Side-chain swaps in a minibinder against a Streptomyces PLAT domain protein

The target is a PLAT domain-containing protein from Streptomyces, possibly a single domain of it. The binding site is a surface of beta strands and neighbouring loops, where exposed hydrophobic side chains lie among threonines and charged residues.

Target sequence: MDAYEGDGSHSKFIGSETAFITTGTHKKFQAPGKRWYRLDITCDTQGVDELTLTLSRGSKEQAYAIGCGDTEADQFNIPPGGTFTVQVDPVKDGTGLVKWRLNTVAEDNVDGCNDDIDGCDG

Starting binder, 69 residues with three helices: GIDLSKLNDSQKKKALKIIKAILEGGEDEDEDEDDDEETRELKKIAREEYRKLMNDPNAGLWKDLLKDV

Predicted structure:
């Protein structure tokens, strides 16, 4: 098997999408097994400095402000636990793009705050 | 006129692909006499959004953001 198929210590690309900020995004990911996920998200916008990202699973959810127009992606960790949703709220009037990328991540590579669905101070 | 907010998701995806083609090819999408009415409208909308994006000081980020379109 390829090294990226191993459990626990390898990263695997799951998917990505670019959308207009007037559409935003709303994606549901099947997350079987005991895999950790890392979401990277970036945006470039005019007239809008931040977007709102909501990560949710079942009744749990957490909202974050995503700064736009820099070269660094914001990163979020999603623990094992089944299907989760990534939502970026549409902006009614605005120009810009938002892009997300999702990978699995090895548990050993998840550092510090590691559950961005529940929030770290929960 | 028609603007981006009036498009459905499929139309928005087509508009993104047109914008990507303009950015990466350095070419304006040409109006083609074989285009149907929907395609002509999408090209108009994509060109307008392209002009708005070109006013963005972070123009280099667009190429990376559009890479997966």
């Amino acid at each position: 098997m390829d090294a990226y198929e191993g459990d626990g210590s390898h990263s695997k690309f799951i998917g990505s999408e670019t959308a207009f900020i007037t559409t935003g995004t709303h994606k549901k990911f099947q997350a079987p097994g005991k895999r950790w996920y890392r979401l990277d998200i970036t945006c470039d916008t005019q007239g809008v400095d931040e977007l709102t990202l909501t990560l949710s699973r079942g009744s749990k959810e957490q909202a974050y402000a995503i700064g736009c127009g820099d070269t660094e992606a914001d990163q979020f960790n999603i623990p094992p636990g089944g299907t989760f949703t990534v939502q970026v709220d549409p902006v009614k009037d605005g120009t810009g793009l938002v892009k997300w990328r999702l990978n699995t991540v090895a548990e050993d590579n998840v550092d510090g705050c590691n559950d961005d669905i529940d929030g770290c101070d929960g | 006129g028609i603007d981006l907010s009036k498009l459905n998701d499929s139309q928005k995806k087509k508009a993104l692909k047109i914008i990507k083609a303009i950015l990466e090819g350095g070419e304006d999408e040409d109006e083609d006499e074989d285009d149907d009415e929907e395609t002509r409208e999408l090209k108009k909308i994509a060109r307008e959004e392209y002009r708005k994006l070109m006013n963005d000081p972070n123009a280099g980020l667009w190429k990376d953001l559009l890479k997966d379109v």

All structures and binding outcomes described here are computed predictions, and none comes from an experiment.

In the starting model, helix 1 of the binder gathers around target Phe20, the end of helix 2 reaches target Gln46 and Thr95, and helix 3 lies across target Asp44, Leu97 and Lys99. Each round applies swaps to the current lead, the best design so far, and is judged against it.

Round 1. L16M changes a helix 1 leucine that rests on target Phe20, and E49I changes a helix 2 glutamate that grazes target Thr95. Introducing the pair lowers the binder's predicted affinity, and the starting design is kept. The variant cannot be placed reliably on the target, so contacts offer no explanation and neither swap can be singled out.

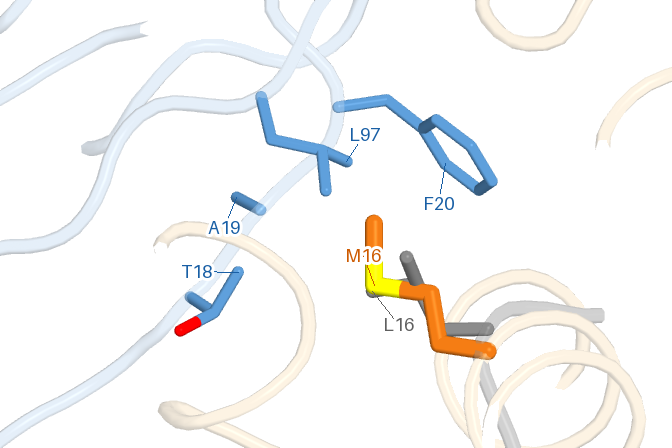
L16M near target Thr18, Ala19, Phe20 and Leu97, with the old side chain gray, the new one orange and target residues blue. The close-ups each come from a single predicted structure, whose polar contacts are dashed; only those that persist from model to model count as bonds in the text.

Round 2. D64Y replaces a helix 3 aspartate that only brushes target Lys99. In silico, the swap should raise affinity, and it is carried forward. Tyr64 lies against target Thr42 and Lys99, and its backbone hydrogen-bonds to that lysine. The ring probably covers the threonine methyl group and the lysine's carbon chain better than a short aspartate can.

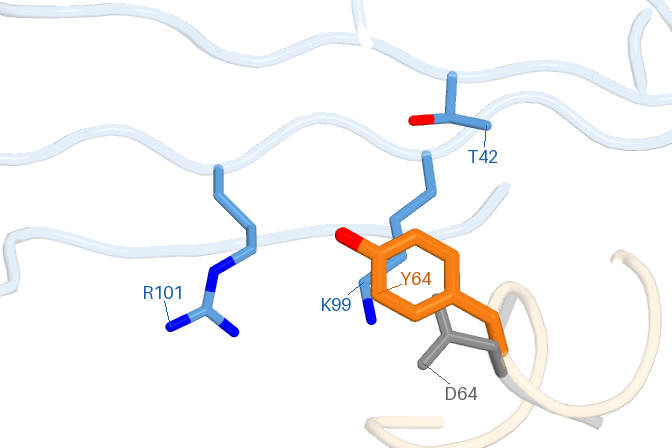
D64Y beside target Thr42, Lys99 and Arg101.

Round 3. L16M alone alters the leucine that now contacts target Ala19, Phe20 and Leu97. Applied to the current lead, it yields a far looser binder in the prediction and is discarded. No dependable bound arrangement emerges. A compact, branched leucine may suit this hydrophobic patch better than a longer, more flexible methionine.

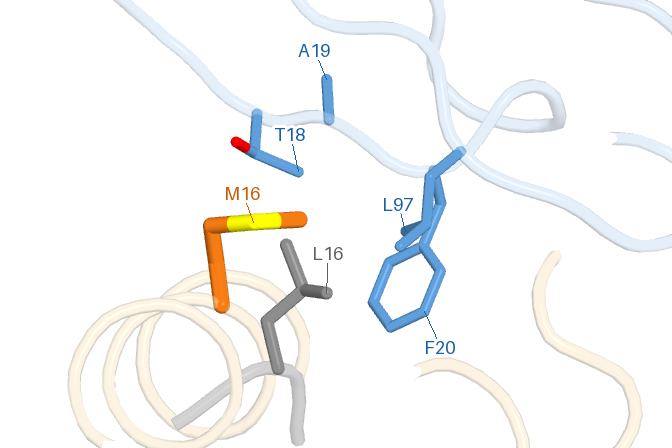
L16M with target Ala19, Phe20 and Leu97.

Round 4. K12Q replaces a helix 1 lysine that leans on target Phe20 and hydrogen-bonds to target Thr22 and Thr23. The binder bearing it is predicted to engage the target more tightly and becomes the current lead. Gln12 contacts target Ala19, Phe20 and Thr23 and hydrogen-bonds to the Phe20 backbone, although binder Tyr64 loses hold of target Lys99. Pairing a neutral amide with exposed main chain plausibly accounts for the gain.

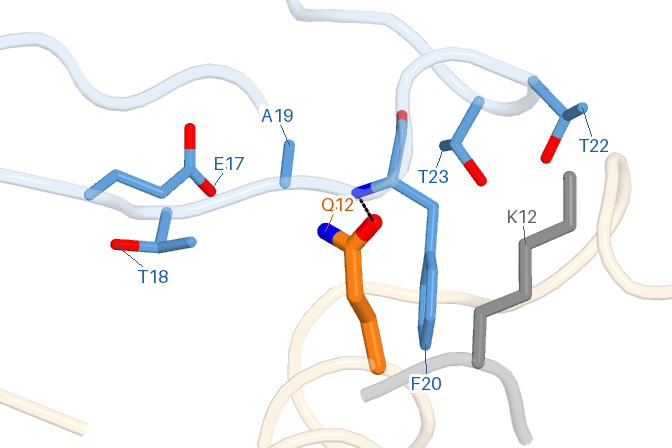
K12Q among target Ala19, Phe20, Thr22 and Thr23.

Round 5. K52R changes a helix 2 lysine touching target Thr95. D56G removes a loop aspartate that contacts target Gln46 and sits near the like-charged target Asp44. L61F enlarges a helix 3 leucine lying on target Asp44, Gly69, Asp70 and Thr71. Introducing all three raises computed affinity, and they are retained. Arg52 forms a salt bridge with target Asp44, Gly56 has no lasting contact, and Phe61 meets target Thr42 and Thr71. Trading repulsion for attraction at Asp44 is a likely benefit, but the swaps are not separated.

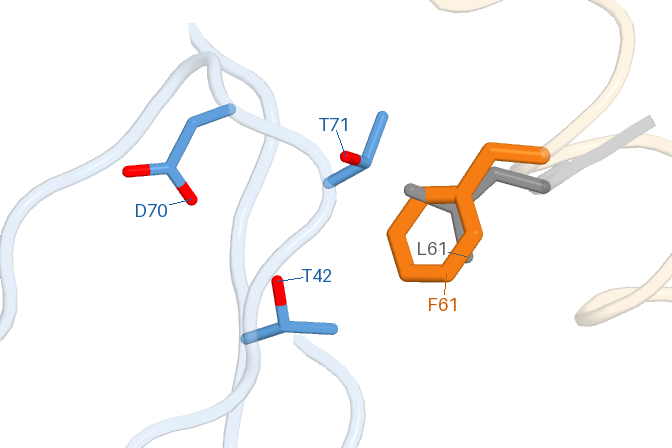
L61F near target Thr42, Asp70 and Thr71, with the old binder laid onto the new pose.

Round 6. G56S gives a side chain to the loop glycine, which makes no stable contact, while F61L returns the residue on target Thr42 and Thr71 to leucine. In silico, the pair should increase affinity, and both swaps stay. Ser56 hydrogen-bonds to target Asp44, and Leu61 remains against target Thr71. The new bond, an easier fit for the smaller leucine, or both could be responsible.

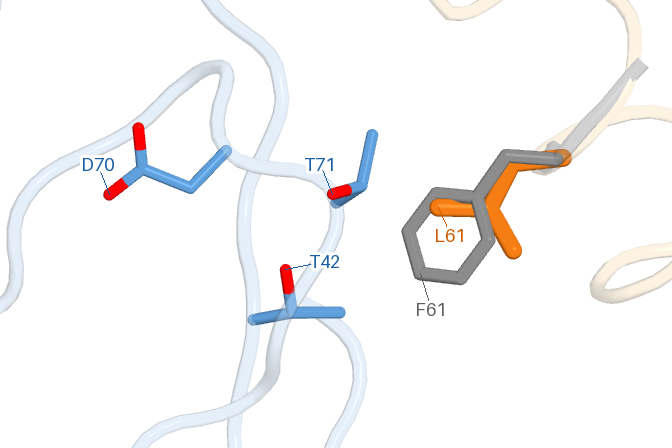
F61L beside target Thr42, Asp70 and Thr71.

Round 7. L16M and E49I are applied again, with binder Leu16 now on target Thr18, Phe20 and Leu97, and binder Glu49 on the latter two. They yield a binder predicted to be much looser, and neither is kept. The model gives no trustworthy placement, and the loss resembles that of L16M alone.

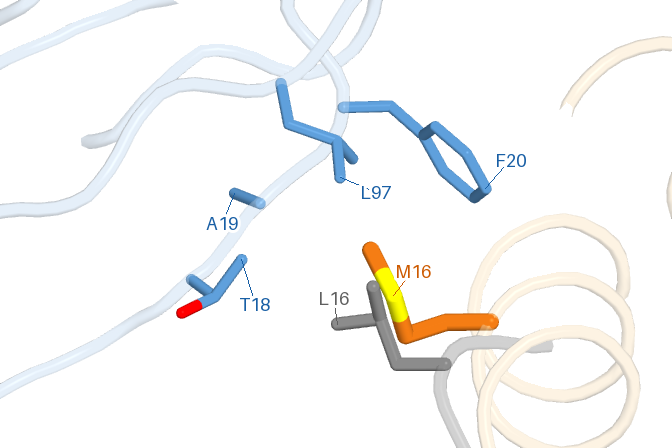
L16M with target Thr18, Phe20 and Leu97.

Round 8. L4P changes a loop leucine with no persistent contact, and L16M changes the leucine on target Thr18, Phe20 and Leu97. The binder bearing both is expected to engage the target less tightly than the current lead, which stands. The Pro4 backbone hydrogen-bonds to target Thr22, and Met16 keeps the leucine's partners and adds target Ala19. Backbone hydrogen bonds from binder Leu7 to target Thr23 and from binder Leu65 to target Lys99 disappear, so the local gains may come at the expense of fit elsewhere.

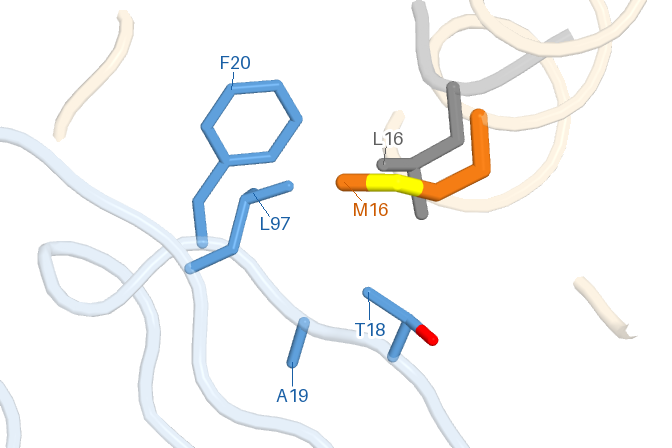
L16M among target Thr18, Ala19, Phe20 and Leu97.

Round 9. L16M, at the same hydrophobic patch, is paired with I22L, at a helix 1 position without regular target contact. Introducing them sharply lowers predicted affinity, and both are dropped. There is no reliable complex to inspect, though round 3 suggests that the methionine is enough to cause such a loss.

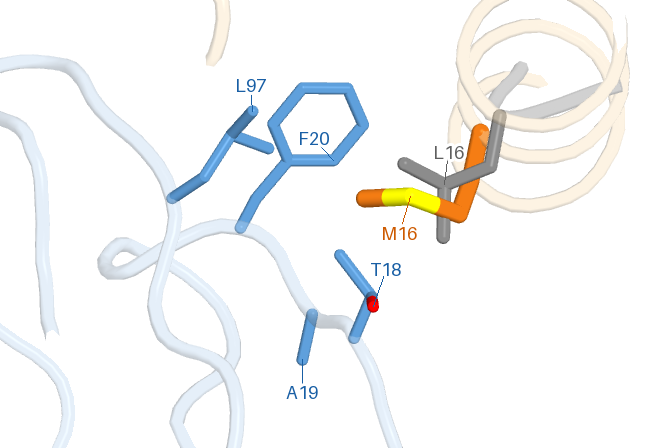
L16M beside target Thr18, Phe20 and Leu97.

Round 10. I22L in helix 1 and K67E in helix 3 alter residues with no settled contact. E49I replaces the glutamate on target Phe20 and Leu97, and W62L shrinks a helix 3 tryptophan spanning target Thr42 to Asp44 and Leu97 to Lys99. In silico, the four swaps should raise affinity, and the variant becomes the current lead. The binder shifts on the target. Ile49 rests on target Phe20 and Thr95, Leu62 only skims target Asp44 and Leu97, Glu67 grazes target Lys99, and Leu22 stays uninvolved. Binder Gln12 and Arg52 gain hydrogen bonds to target Thr23 and Thr95, respectively. A nonpolar neighbour for Phe20 and less bulk on helix 3 may let the binder seat better, but no single swap can be credited.

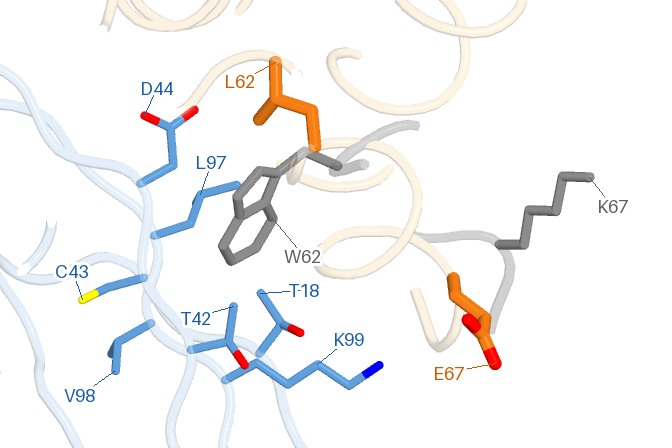
W62L and K67E near target Thr42, Asp44, Leu97 and Lys99.

Round 11. R52Y replaces the arginine bonded to target Thr95, and N58K replaces a loop asparagine that hydrogen-bonds to the backbone of target Cys43 and Cys68. L62Y changes a light contact with target Asp44 and Leu97, and E67K one with target Lys99. Together they yield a far looser binder in the computation and are rejected. No credible binding arrangement is found. Loss of the asparagine's bonds and renewed bulk at position 62 are both possible causes.

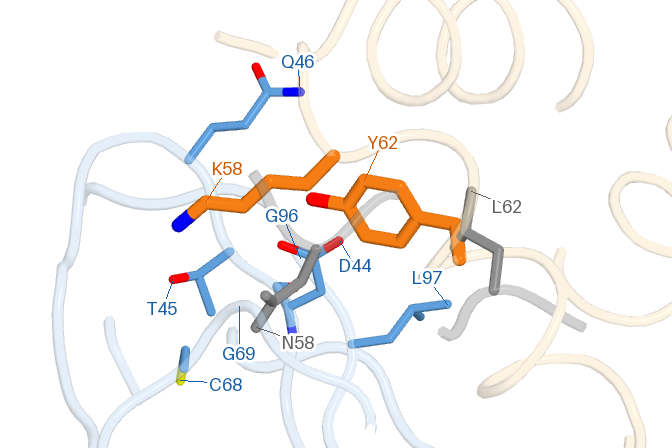
N58K and L62Y near target Asp44, Cys68, Gly69 and Leu97.

Round 12. R52K restores lysine where arginine touches and hydrogen-bonds to target Thr95. The binder bearing it is predicted to engage the target about as tightly as the current lead, so arginine stays. Lys52 lies against target Gln46 and Thr95 without the hydrogen bond. Either long, positive side chain appears adequate in this arrangement.

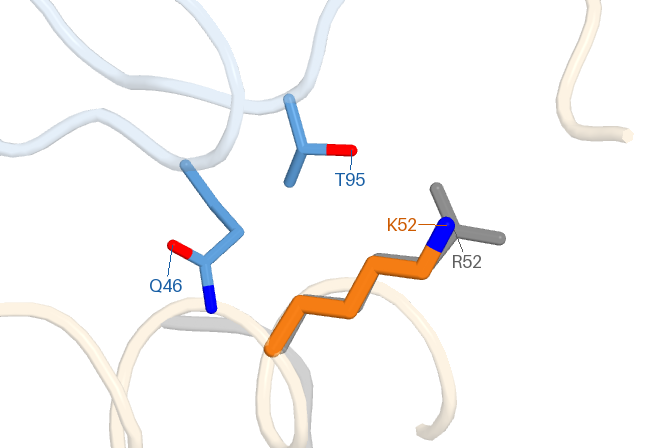
R52K beside target Gln46 and Thr95.

Round 13. L22E puts a charge at a helix 1 position outside the interface, and Y64D removes the ring lying on target Thr42 and Lys99. Introducing the pair reduces modelled affinity, and the current lead is unchanged. Glu22 finds no regular partner, while Asp64 keeps the backbone hydrogen bond to target Lys99 but loses the packing. This agrees with round 2 on the value of the ring, although L22E may also contribute.

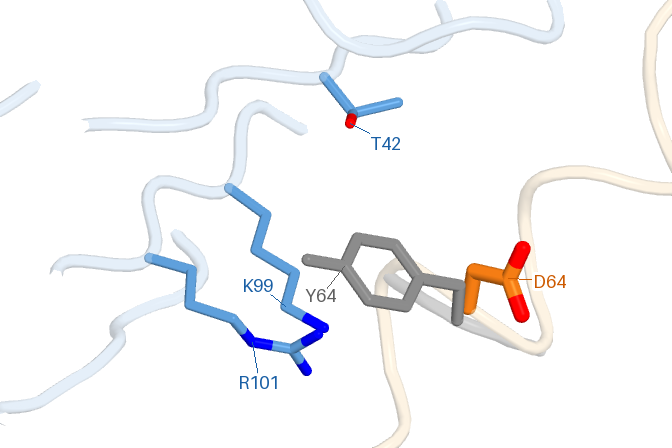
Y64D with target Thr42, Lys99 and Arg101.

Round 14. L65F enlarges a helix 3 leucine that nestles among target Thr42, Cys43, Asp44, Leu97 and Lys99 and bonds through its backbone to target Thr18. In silico, the swap should lower affinity, and it is not adopted. Phe65 keeps these contacts and adds target Val98, but binder Leu53, Ser56 and Asn58 lose contacts with target Asp44. The larger ring may push that part of the binder out of place.

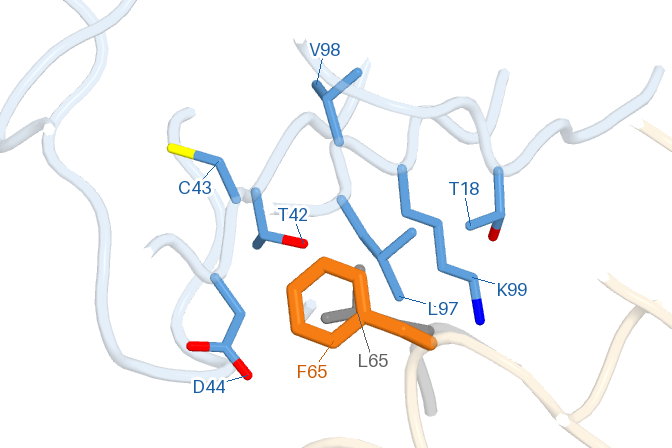
L65F among target Thr42, Asp44, Leu97, Val98 and Lys99.

Round 15. I2N changes a loop isoleucine that brushes target Thr95, R52H replaces the arginine bonded to that threonine, and L65Q replaces the leucine between target Asp44 and Leu97. The set yields a binder expected to be looser and is set aside. Asn2 grazes target Thr22, His52 touches target Thr95, and Gln65 adds hydrogen bonds to target Thr42 and the Lys99 backbone. These bonds may not repay the cost of taking an amide out of water, though the other swaps could share the blame.

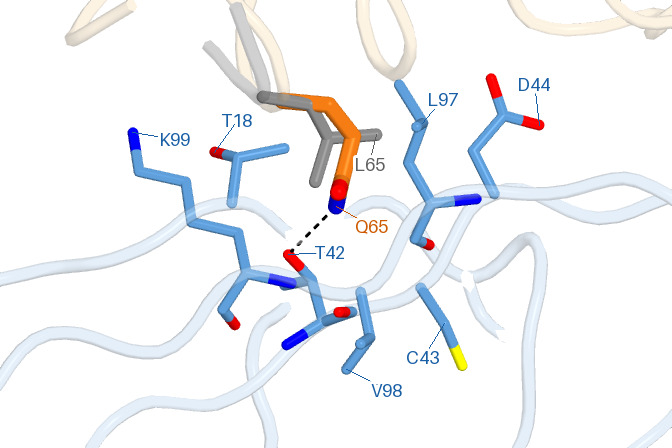
L65Q near target Thr18, Thr42, Leu97 and Lys99.

Round 16. S56G removes the loop hydroxyl that hydrogen-bonds to target Asp44. The binder bearing it is computed to engage the target about as tightly as the current lead, and serine is retained. Gly56 just reaches target Gln46, and contact with target Asp44 is gained by binder Leu61 and lost by binder Asn58. The serine's bond seems dispensable here, which cautions against crediting it for round 6.

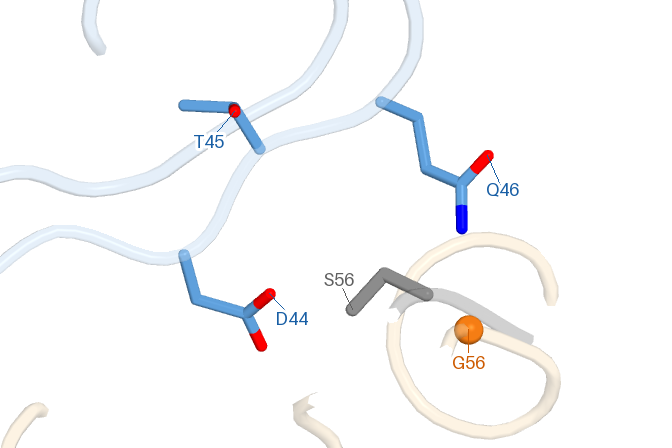
S56G beside target Asp44, Thr45 and Gln46.

Round 17. Q12E alters the glutamine on target Phe20 and Thr23, I49M the isoleucine on target Phe20 and Thr95, and R52L the arginine on target Thr95. D68R reverses the charge of a loop aspartate that hydrogen-bonds to target Ser16, Thr18 and the Glu17 backbone. Introducing these swaps greatly lowers predicted affinity, and none is kept. The complex is too uncertain to interpret, although disrupting several polar contacts at once is a plausible cause.

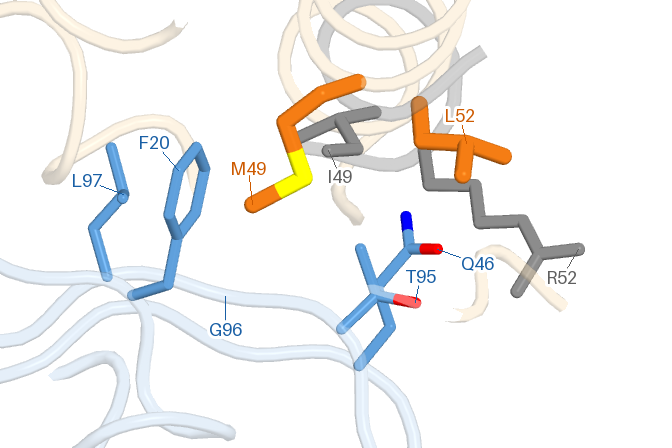
I49M and R52L near target Phe20, Gln46, Thr95 and Leu97.

The best design overall is the one from round 10, which differs from the start by K12Q, I22L, E49I, K52R, D56S, W62L, D64Y and K67E. It is predicted to bind far better than the starting design, and its interface is modelled with confidence.

Final sequence: GIDLSKLNDSQQKKALKIIKALLEGGEDEDEDEDDDEETRELKKIAREIYRRLMNSPNAGLLKYLLEDV

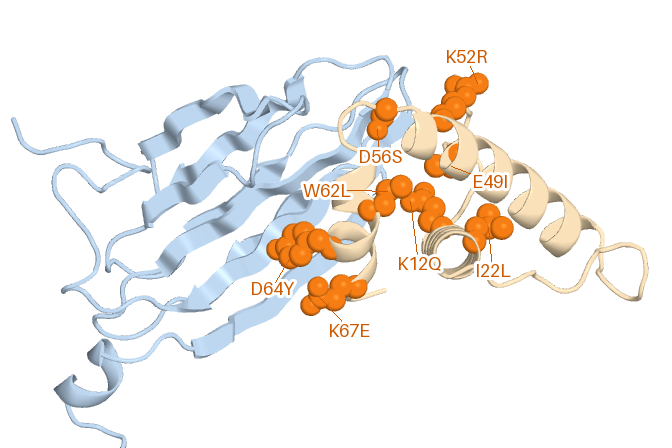
The whole final complex, with the target pale blue, the binder pale orange and the side chains that differ from the start as orange spheres.

The predictions favor a binder that covers two neighbouring patches. Target Phe20 is surrounded by the binder's aliphatic Leu4, Ala15, Leu16, Ile19 and Ile49, with glutamine preferred to lysine at position 12. The strands bearing target Thr42, Asp44, Leu97 and Lys99 are covered by binder Leu53, Leu65 and Leu66, with tyrosine preferred to aspartate at position 64. Around these patches, binder Asn58 and Asp68 supply hydrogen bonds, though neither is tested alone. Binder position 52 accepts arginine or lysine, and position 56 serine or glycine.

The predictions disfavor methionine at binder position 16 and phenylalanine at 65. Less directly, combined swaps argue against glutamine at 65, aromatic bulk at 61 or 62, and an acid at 56 next to target Asp44. Overall, they favor side chains that fit without disturbing neighbouring contacts over those that simply touch more of the target.